# Nanobody changes against an HPt domain-containing protein

The target is an HPt domain-containing protein from unclassified Candidatus Melainabacteria.

Target sequence: MLDENFQEGFEALRGNFALKLQDKLADLISFEKKLEETNYKLEVLQELYQIIHSISGSSGMFGFSEISEAAHKLEEVLKTVIKGNIIIEPKIINQIKMLLSGLKKEMG

Starting nanobody: QVQLQESGGGLVQPGGSLRLSCAASGSSISRAVLGWYRQPPGKQREWVATILALGATGYADSVKGRFAISRDNAKNTVYLQMNDLKPEDTAVYYCNALTRNSESWGQGTQVTVSS

All structures and outcomes here come from computational scoring of the interface, with nothing measured in the lab.

## Step 1: L54->H/E103->Q

Binder L54, in CDR2, grazes target L25, M107 and G108, while E103, in CDR3, has no lasting contact. The variant scores above the starting design, and both changes are kept.

H54 brushes target M107 and G108, and Q103 makes no steady contact. Binder A56 gains a backbone hydrogen bond to target M107, suggesting that CDR2 settles better, though neither change can be credited alone.

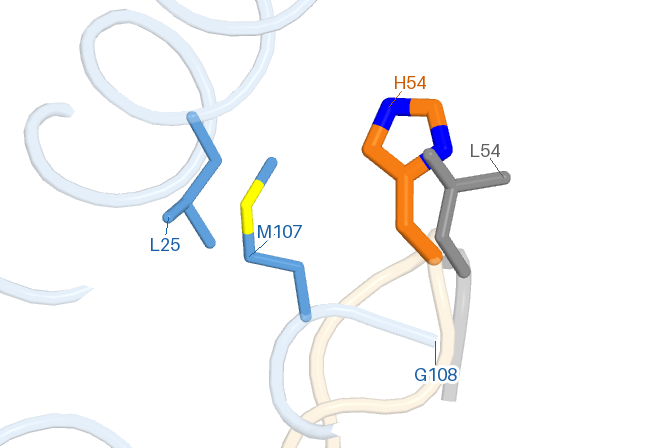
L54->H beside target L25, M107 and G108, with the old side chain gray, the new one orange and target residues blue. Here and below, any dashes link polar atoms that lie close in one sampled model; the text follows the consensus of the predictions, so the two can differ.

## Step 2: G55->E/A56->G/L98->E

In CDR2, G55 skims target M107, and A56 rests against it and hydrogen-bonds to its backbone. CDR3's L98 lies against target G15 and L19. This combination scores far below the best design so far.

The variant cannot be placed reliably on the target. One plausible cost is putting a charged glutamate on the nonpolar patch that leucine covers.

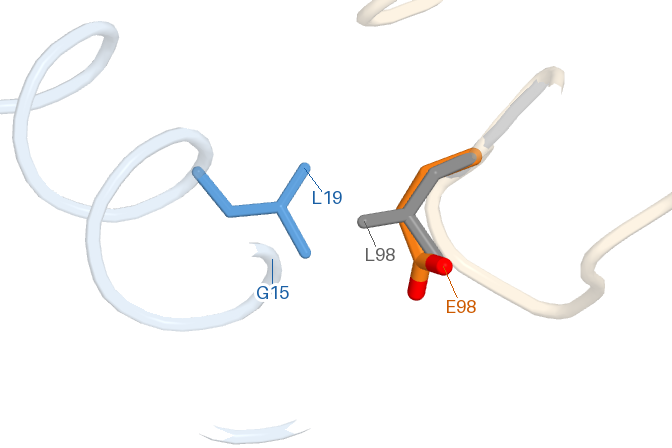
L98->E, overlaid on the earlier design's pose, with target G15 and L19.

## Step 3: T50->V/A56->T/T57->A

All three sit in CDR2: T50 leans on target F64, A56 bonds to target M107, and T57 lightly touches target G63 and F64. The result scores far below the best design so far.

No dependable pose emerges, so contacts cannot explain it. A branched threonine at 56 may strain the loop's backbone bond.

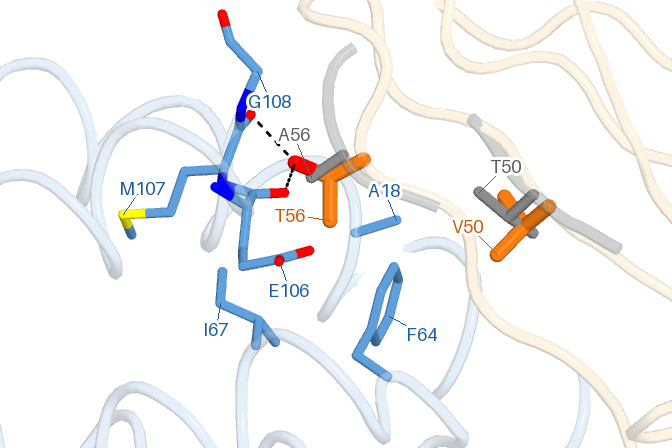
A56->T and T50->V near target A18, F64, I67 and M107.

## Step 4: A53->S/G58->F

In CDR2, the backbone of A53 hydrogen-bonds to target Q22, and G58 just reaches target G63 and F64. Against the best design so far, the pair scores far below.

Its placement is uncertain. Glycine lets a strand approach closely, so a phenyl ring at 58 may hold the binder away from the target loop.

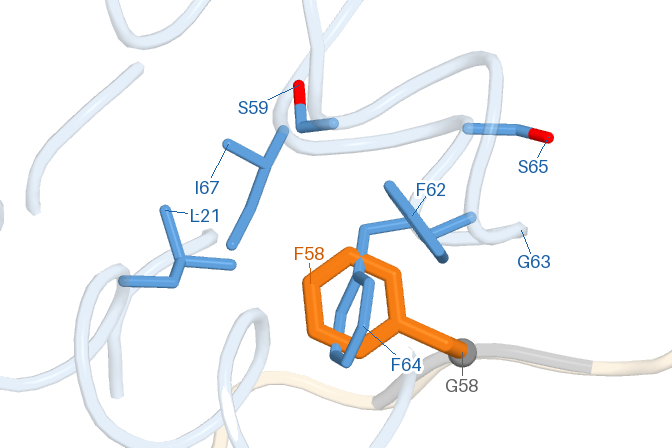
G58->F, overlaid on the earlier design's pose, near target F62, G63, F64 and S65.

## Step 5: T57->W/G58->V/L98->W

Binder T57 and G58 graze target G63 and F64, and binder L98 covers target G15 and L19. This variant scores below the best design so far.

W57 finds no steady partner, V58 presses on target G63 and F64, and W98 adds target A12. Binder W105 also meets target E11. However, binder W47 and Y59 lose their contacts with target G63, and binder K64 loses its hydrogen bond to target S65. The added packing apparently fails to repay those losses.

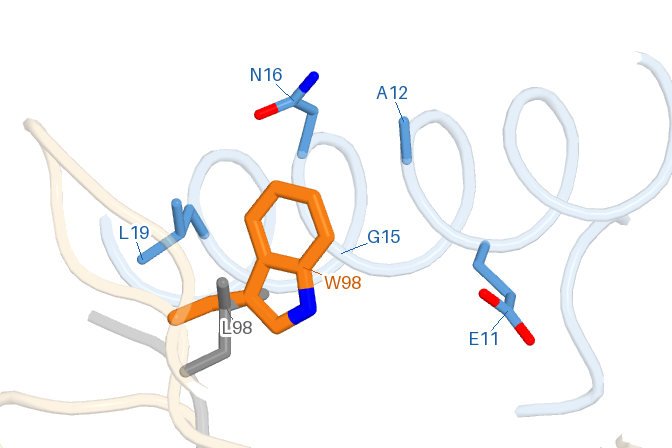
L98->W with target E11, A12, G15, N16 and L19.

## Step 6: T50->R/H54->L/G58->D

Binder T50 sits against target F64, H54 brushes target M107 and G108, and G58 skims target G63 and F64. Together the changes score far below the best design so far.

The model gives no trustworthy pose. Two charged side chains beside target F64 would probably be costly to bury and hard to fit.

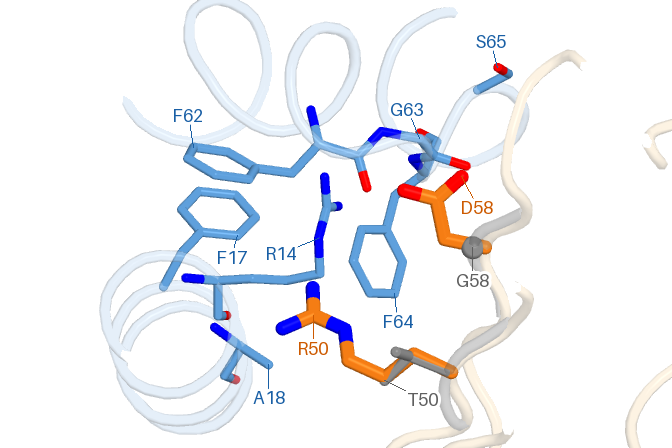
T50->R and G58->D, overlaid on the earlier design's pose, near target R14, A18, G63 and F64.

## Step 7: A56->G/Y59->K/N101->S

Binder A56 contacts target M107 through packing and a backbone hydrogen bond. Y59, also in CDR2, pairs its backbone with target G63, and CDR3's N101 has no steady contact. The trio scores above the best design so far and is carried forward.

G56 and K59 keep both backbone bonds, although the packing at 56 goes, as do binder R45's hydrogen bond to target Q7 and salt bridge to target E11. The contacts do not explain the gain; glycine may simply relax the turn.

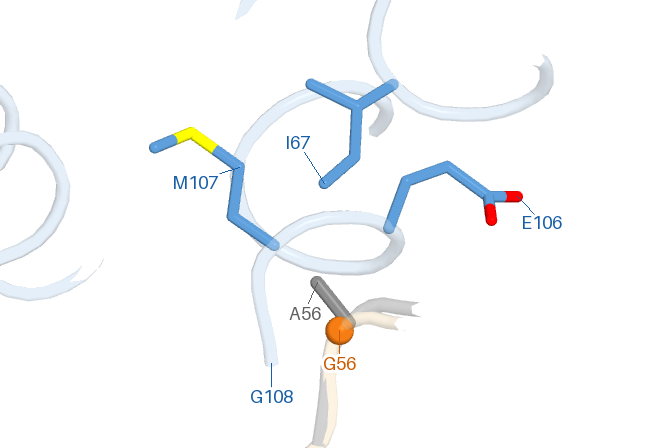
A56->G beside target I67, E106, M107 and G108.

## Step 8: R31->P/T50->I/G55->V

CDR1's R31 grazes target Q22, binder T50 rests on target F64, and binder G55 skims target M107 and G108. This set scores far below the best design so far.

P31 and I50 retain those contacts and V55 settles against target G108, but binder V33 loses target Q22. Proline may distort CDR1, or the larger side chains may crowd CDR2.

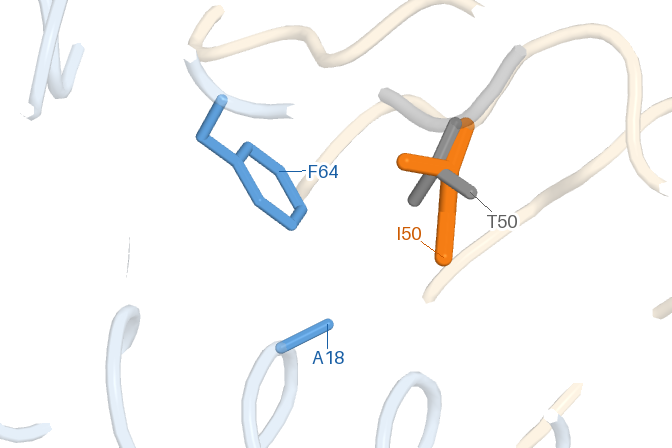
T50->I with target A18 and F64.

## Step 9: V33->N/G58->Y

V33, in CDR1, nestles against target A18, L19 and Q22, while binder G58 lightly meets target G63 and F64. With both replaced, the design scores far below the best so far.

No reliable arrangement is found. Asparagine brings a polar amide to a largely nonpolar patch, and tyrosine probably lacks room at 58.

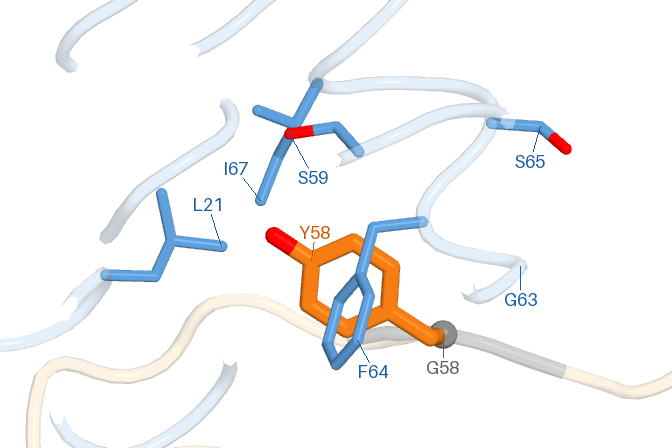
G58->Y, overlaid on the earlier design's pose, near target G63, F64, S65 and I67.

## Step 10: G56->H/R100->M

Binder G56 bonds to the backbone of target M107, and R100, in CDR3, forms a salt bridge with target D23. The variant scores far below the best design so far.

The binder shifts: H56 lies against target L25 and I67, and M100 against target L19. Both polar links disappear, binder V33 leaves target Q22, and binder H54 loses its packing with target L25. The new contacts seem a poor trade for links that help position the binder.

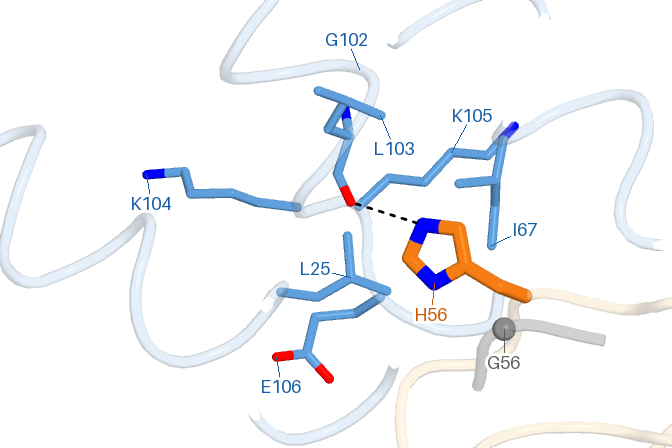
G56->H near target L25, I67 and G102 through E106.

## Step 11: T57->K/Q103->E

Binder T57 brushes target F64, I67 and E106. Binder Q103, which reverts to its starting glutamate, has no lasting contact. This pair scores above the best design so far and takes its place.

K57 makes the same light contacts, and E103 has no steady partner. Lysine may be attracted to target E106, but no salt bridge appears, so the cause remains open.

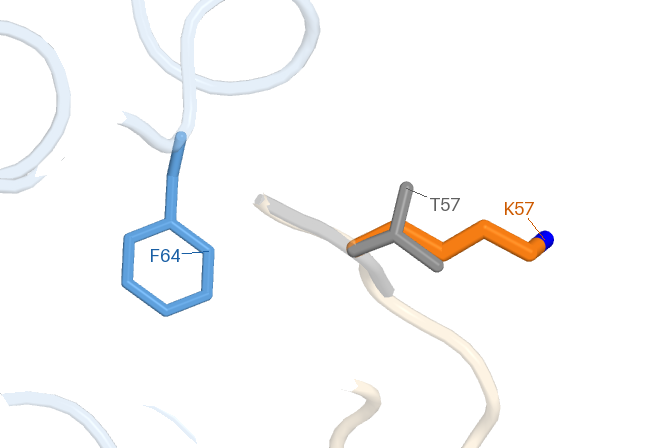
T57->K beside target F64.

## Step 12: V33->L/G56->Y/G58->V

Binder V33 fits against target A18, L19 and Q22, G56 bonds to target M107, and G58 grazes target G63 and F64. Enlarging all three gives a design that scores far below the best so far.

Its pose is unresolved. Added bulk at three closely approaching positions probably prevents the surfaces from meeting.

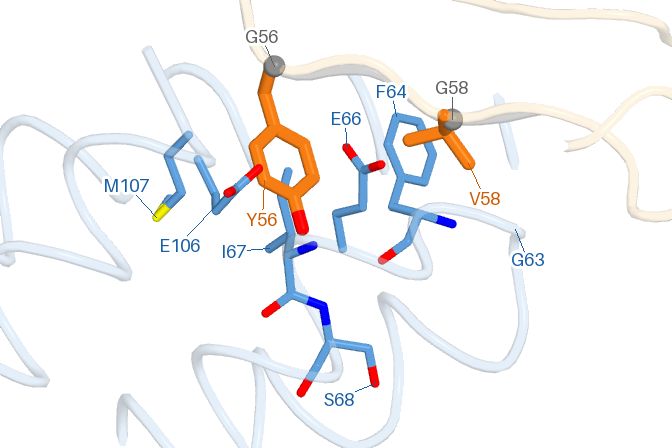
G56->Y and G58->V, overlaid on the earlier design's pose, near target G63, F64, I67 and M107.

## Step 13: V33->I/K57->M

Binder V33 contacts target A18, L19 and Q22, and K57 just reaches target F64, I67 and E106. The result scores far below the best design so far.

I33 keeps all three partners, while M57 loses only the faint touch on target E106. That hardly explains so large a drop. The extra carbon at 33 may fit poorly, or the charge at 57 may matter.

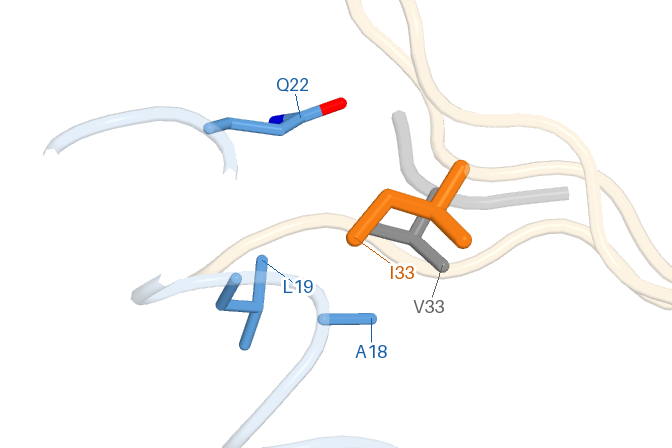
V33->I with target A18, L19 and Q22.

## Step 14: G56->L/G58->N

Binder G56 pairs its backbone with target M107, and G58 skims target G63 and F64. Without these glycines, the design scores far below the best so far.

L56 keeps the bond and packs among target L21, F64, I67 and M107. N58 meets target F64 and hydrogen-bonds to the backbone of target F62. Meanwhile, binder V33, W47 and T50 lose target Q22, G63 and F64, respectively. The new side chains appear to gain contacts by displacing established ones.

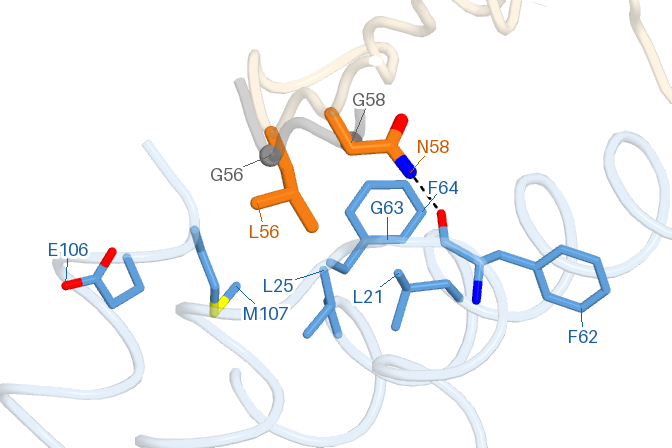
G56->L and G58->N near target L21, F62, F64 and M107.

## Step 15: L98->W/R100->L

In CDR3, L98 covers target G15 and L19, while R100 leans on target L19 and forms a salt bridge with target D23. The two changes score far below the best design so far.

W98 again adds target A12, but L100 only grazes target L19. The missing salt bridge is a likely cost, as in step 10, though tryptophan may also contribute.

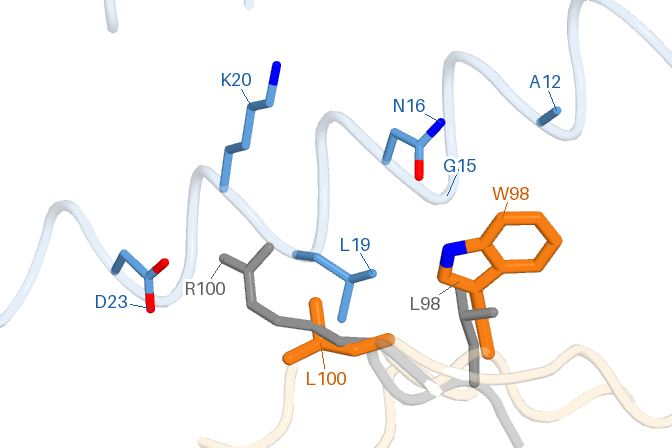
L98->W and R100->L with target A12, G15, L19 and D23.

## Step 16: H54->W/K57->R

Binder H54 rests against target L25 and G108, and K57 brushes target F64, I67 and E106. This variant scores below the best design so far.

W54 adds target Q22 and R57 keeps the same light contacts, but binder R100 no longer packs against target L19. The larger ring may tilt the binder slightly, and keeping a positive charge at 57 does not prevent the drop.

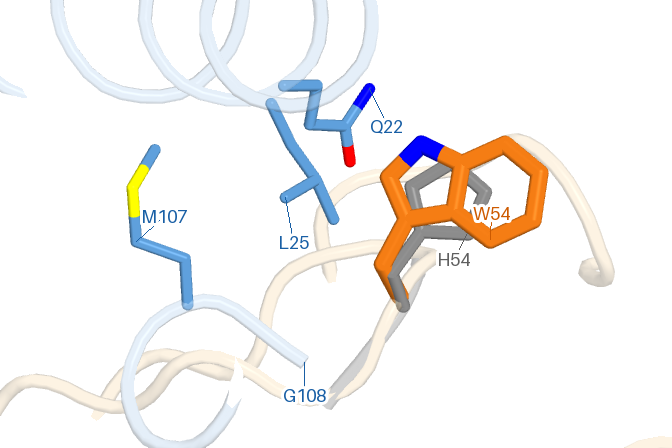
H54->W with target Q22, L25, M107 and G108.

## The resulting design

The best design overall comes from step 11 and carries L54->H/A56->G/T57->K/Y59->K/N101->S. It scores far above the starting nanobody, and its interface is predicted with confidence.

Final sequence: QVQLQESGGGLVQPGGSLRLSCAASGSSISRAVLGWYRQPPGKQREWVATILAHGGKGKADSVKGRFAISRDNAKNTVYLQMNDLKPEDTAVYYCNALTRSSESWGQGTQVTVSS

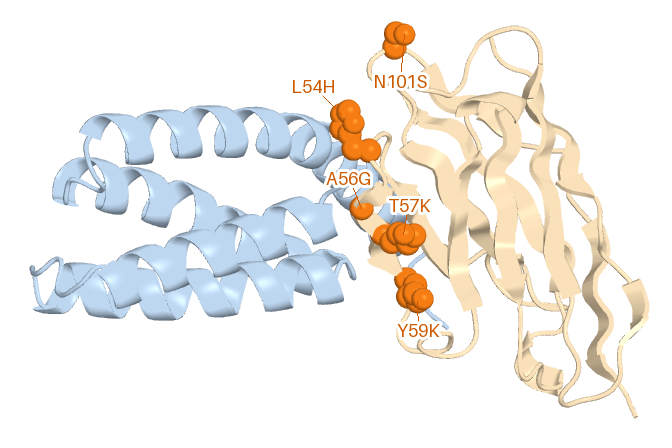
The whole final complex, with the target pale blue, the binder pale orange and side chains that differ from the start as orange spheres.

## What the target wants from a binder

Along the target helix from G15 to D23, the predictions favor modest nonpolar side chains at binder V33, L52 and L98. They also favor arginine at 100 to pair with target D23, while binder A53's backbone bonds to target Q22. Framework Y37 and Q44 extend the interface to target E11 and E4.

At the target's G63 to S65 loop, they favor a close approach, with packing from binder W47 and T50, hydrogen bonds from K64 and the backbone of 59, and glycine at 58. Near the target's C-terminal end, the preferred binder combination is H54, G56 and K57, with the backbone of 56 bonded to target M107.

The predictions argue against enlarging binder positions 55, 56 or 58, replacing V33, T50 or L98, and giving up the salt bridge. Every step combines changes, so these preferences are inferred from recurring patterns. Above all, the predictions favor preserving the existing fit over adding bulk that gains new contacts at its expense.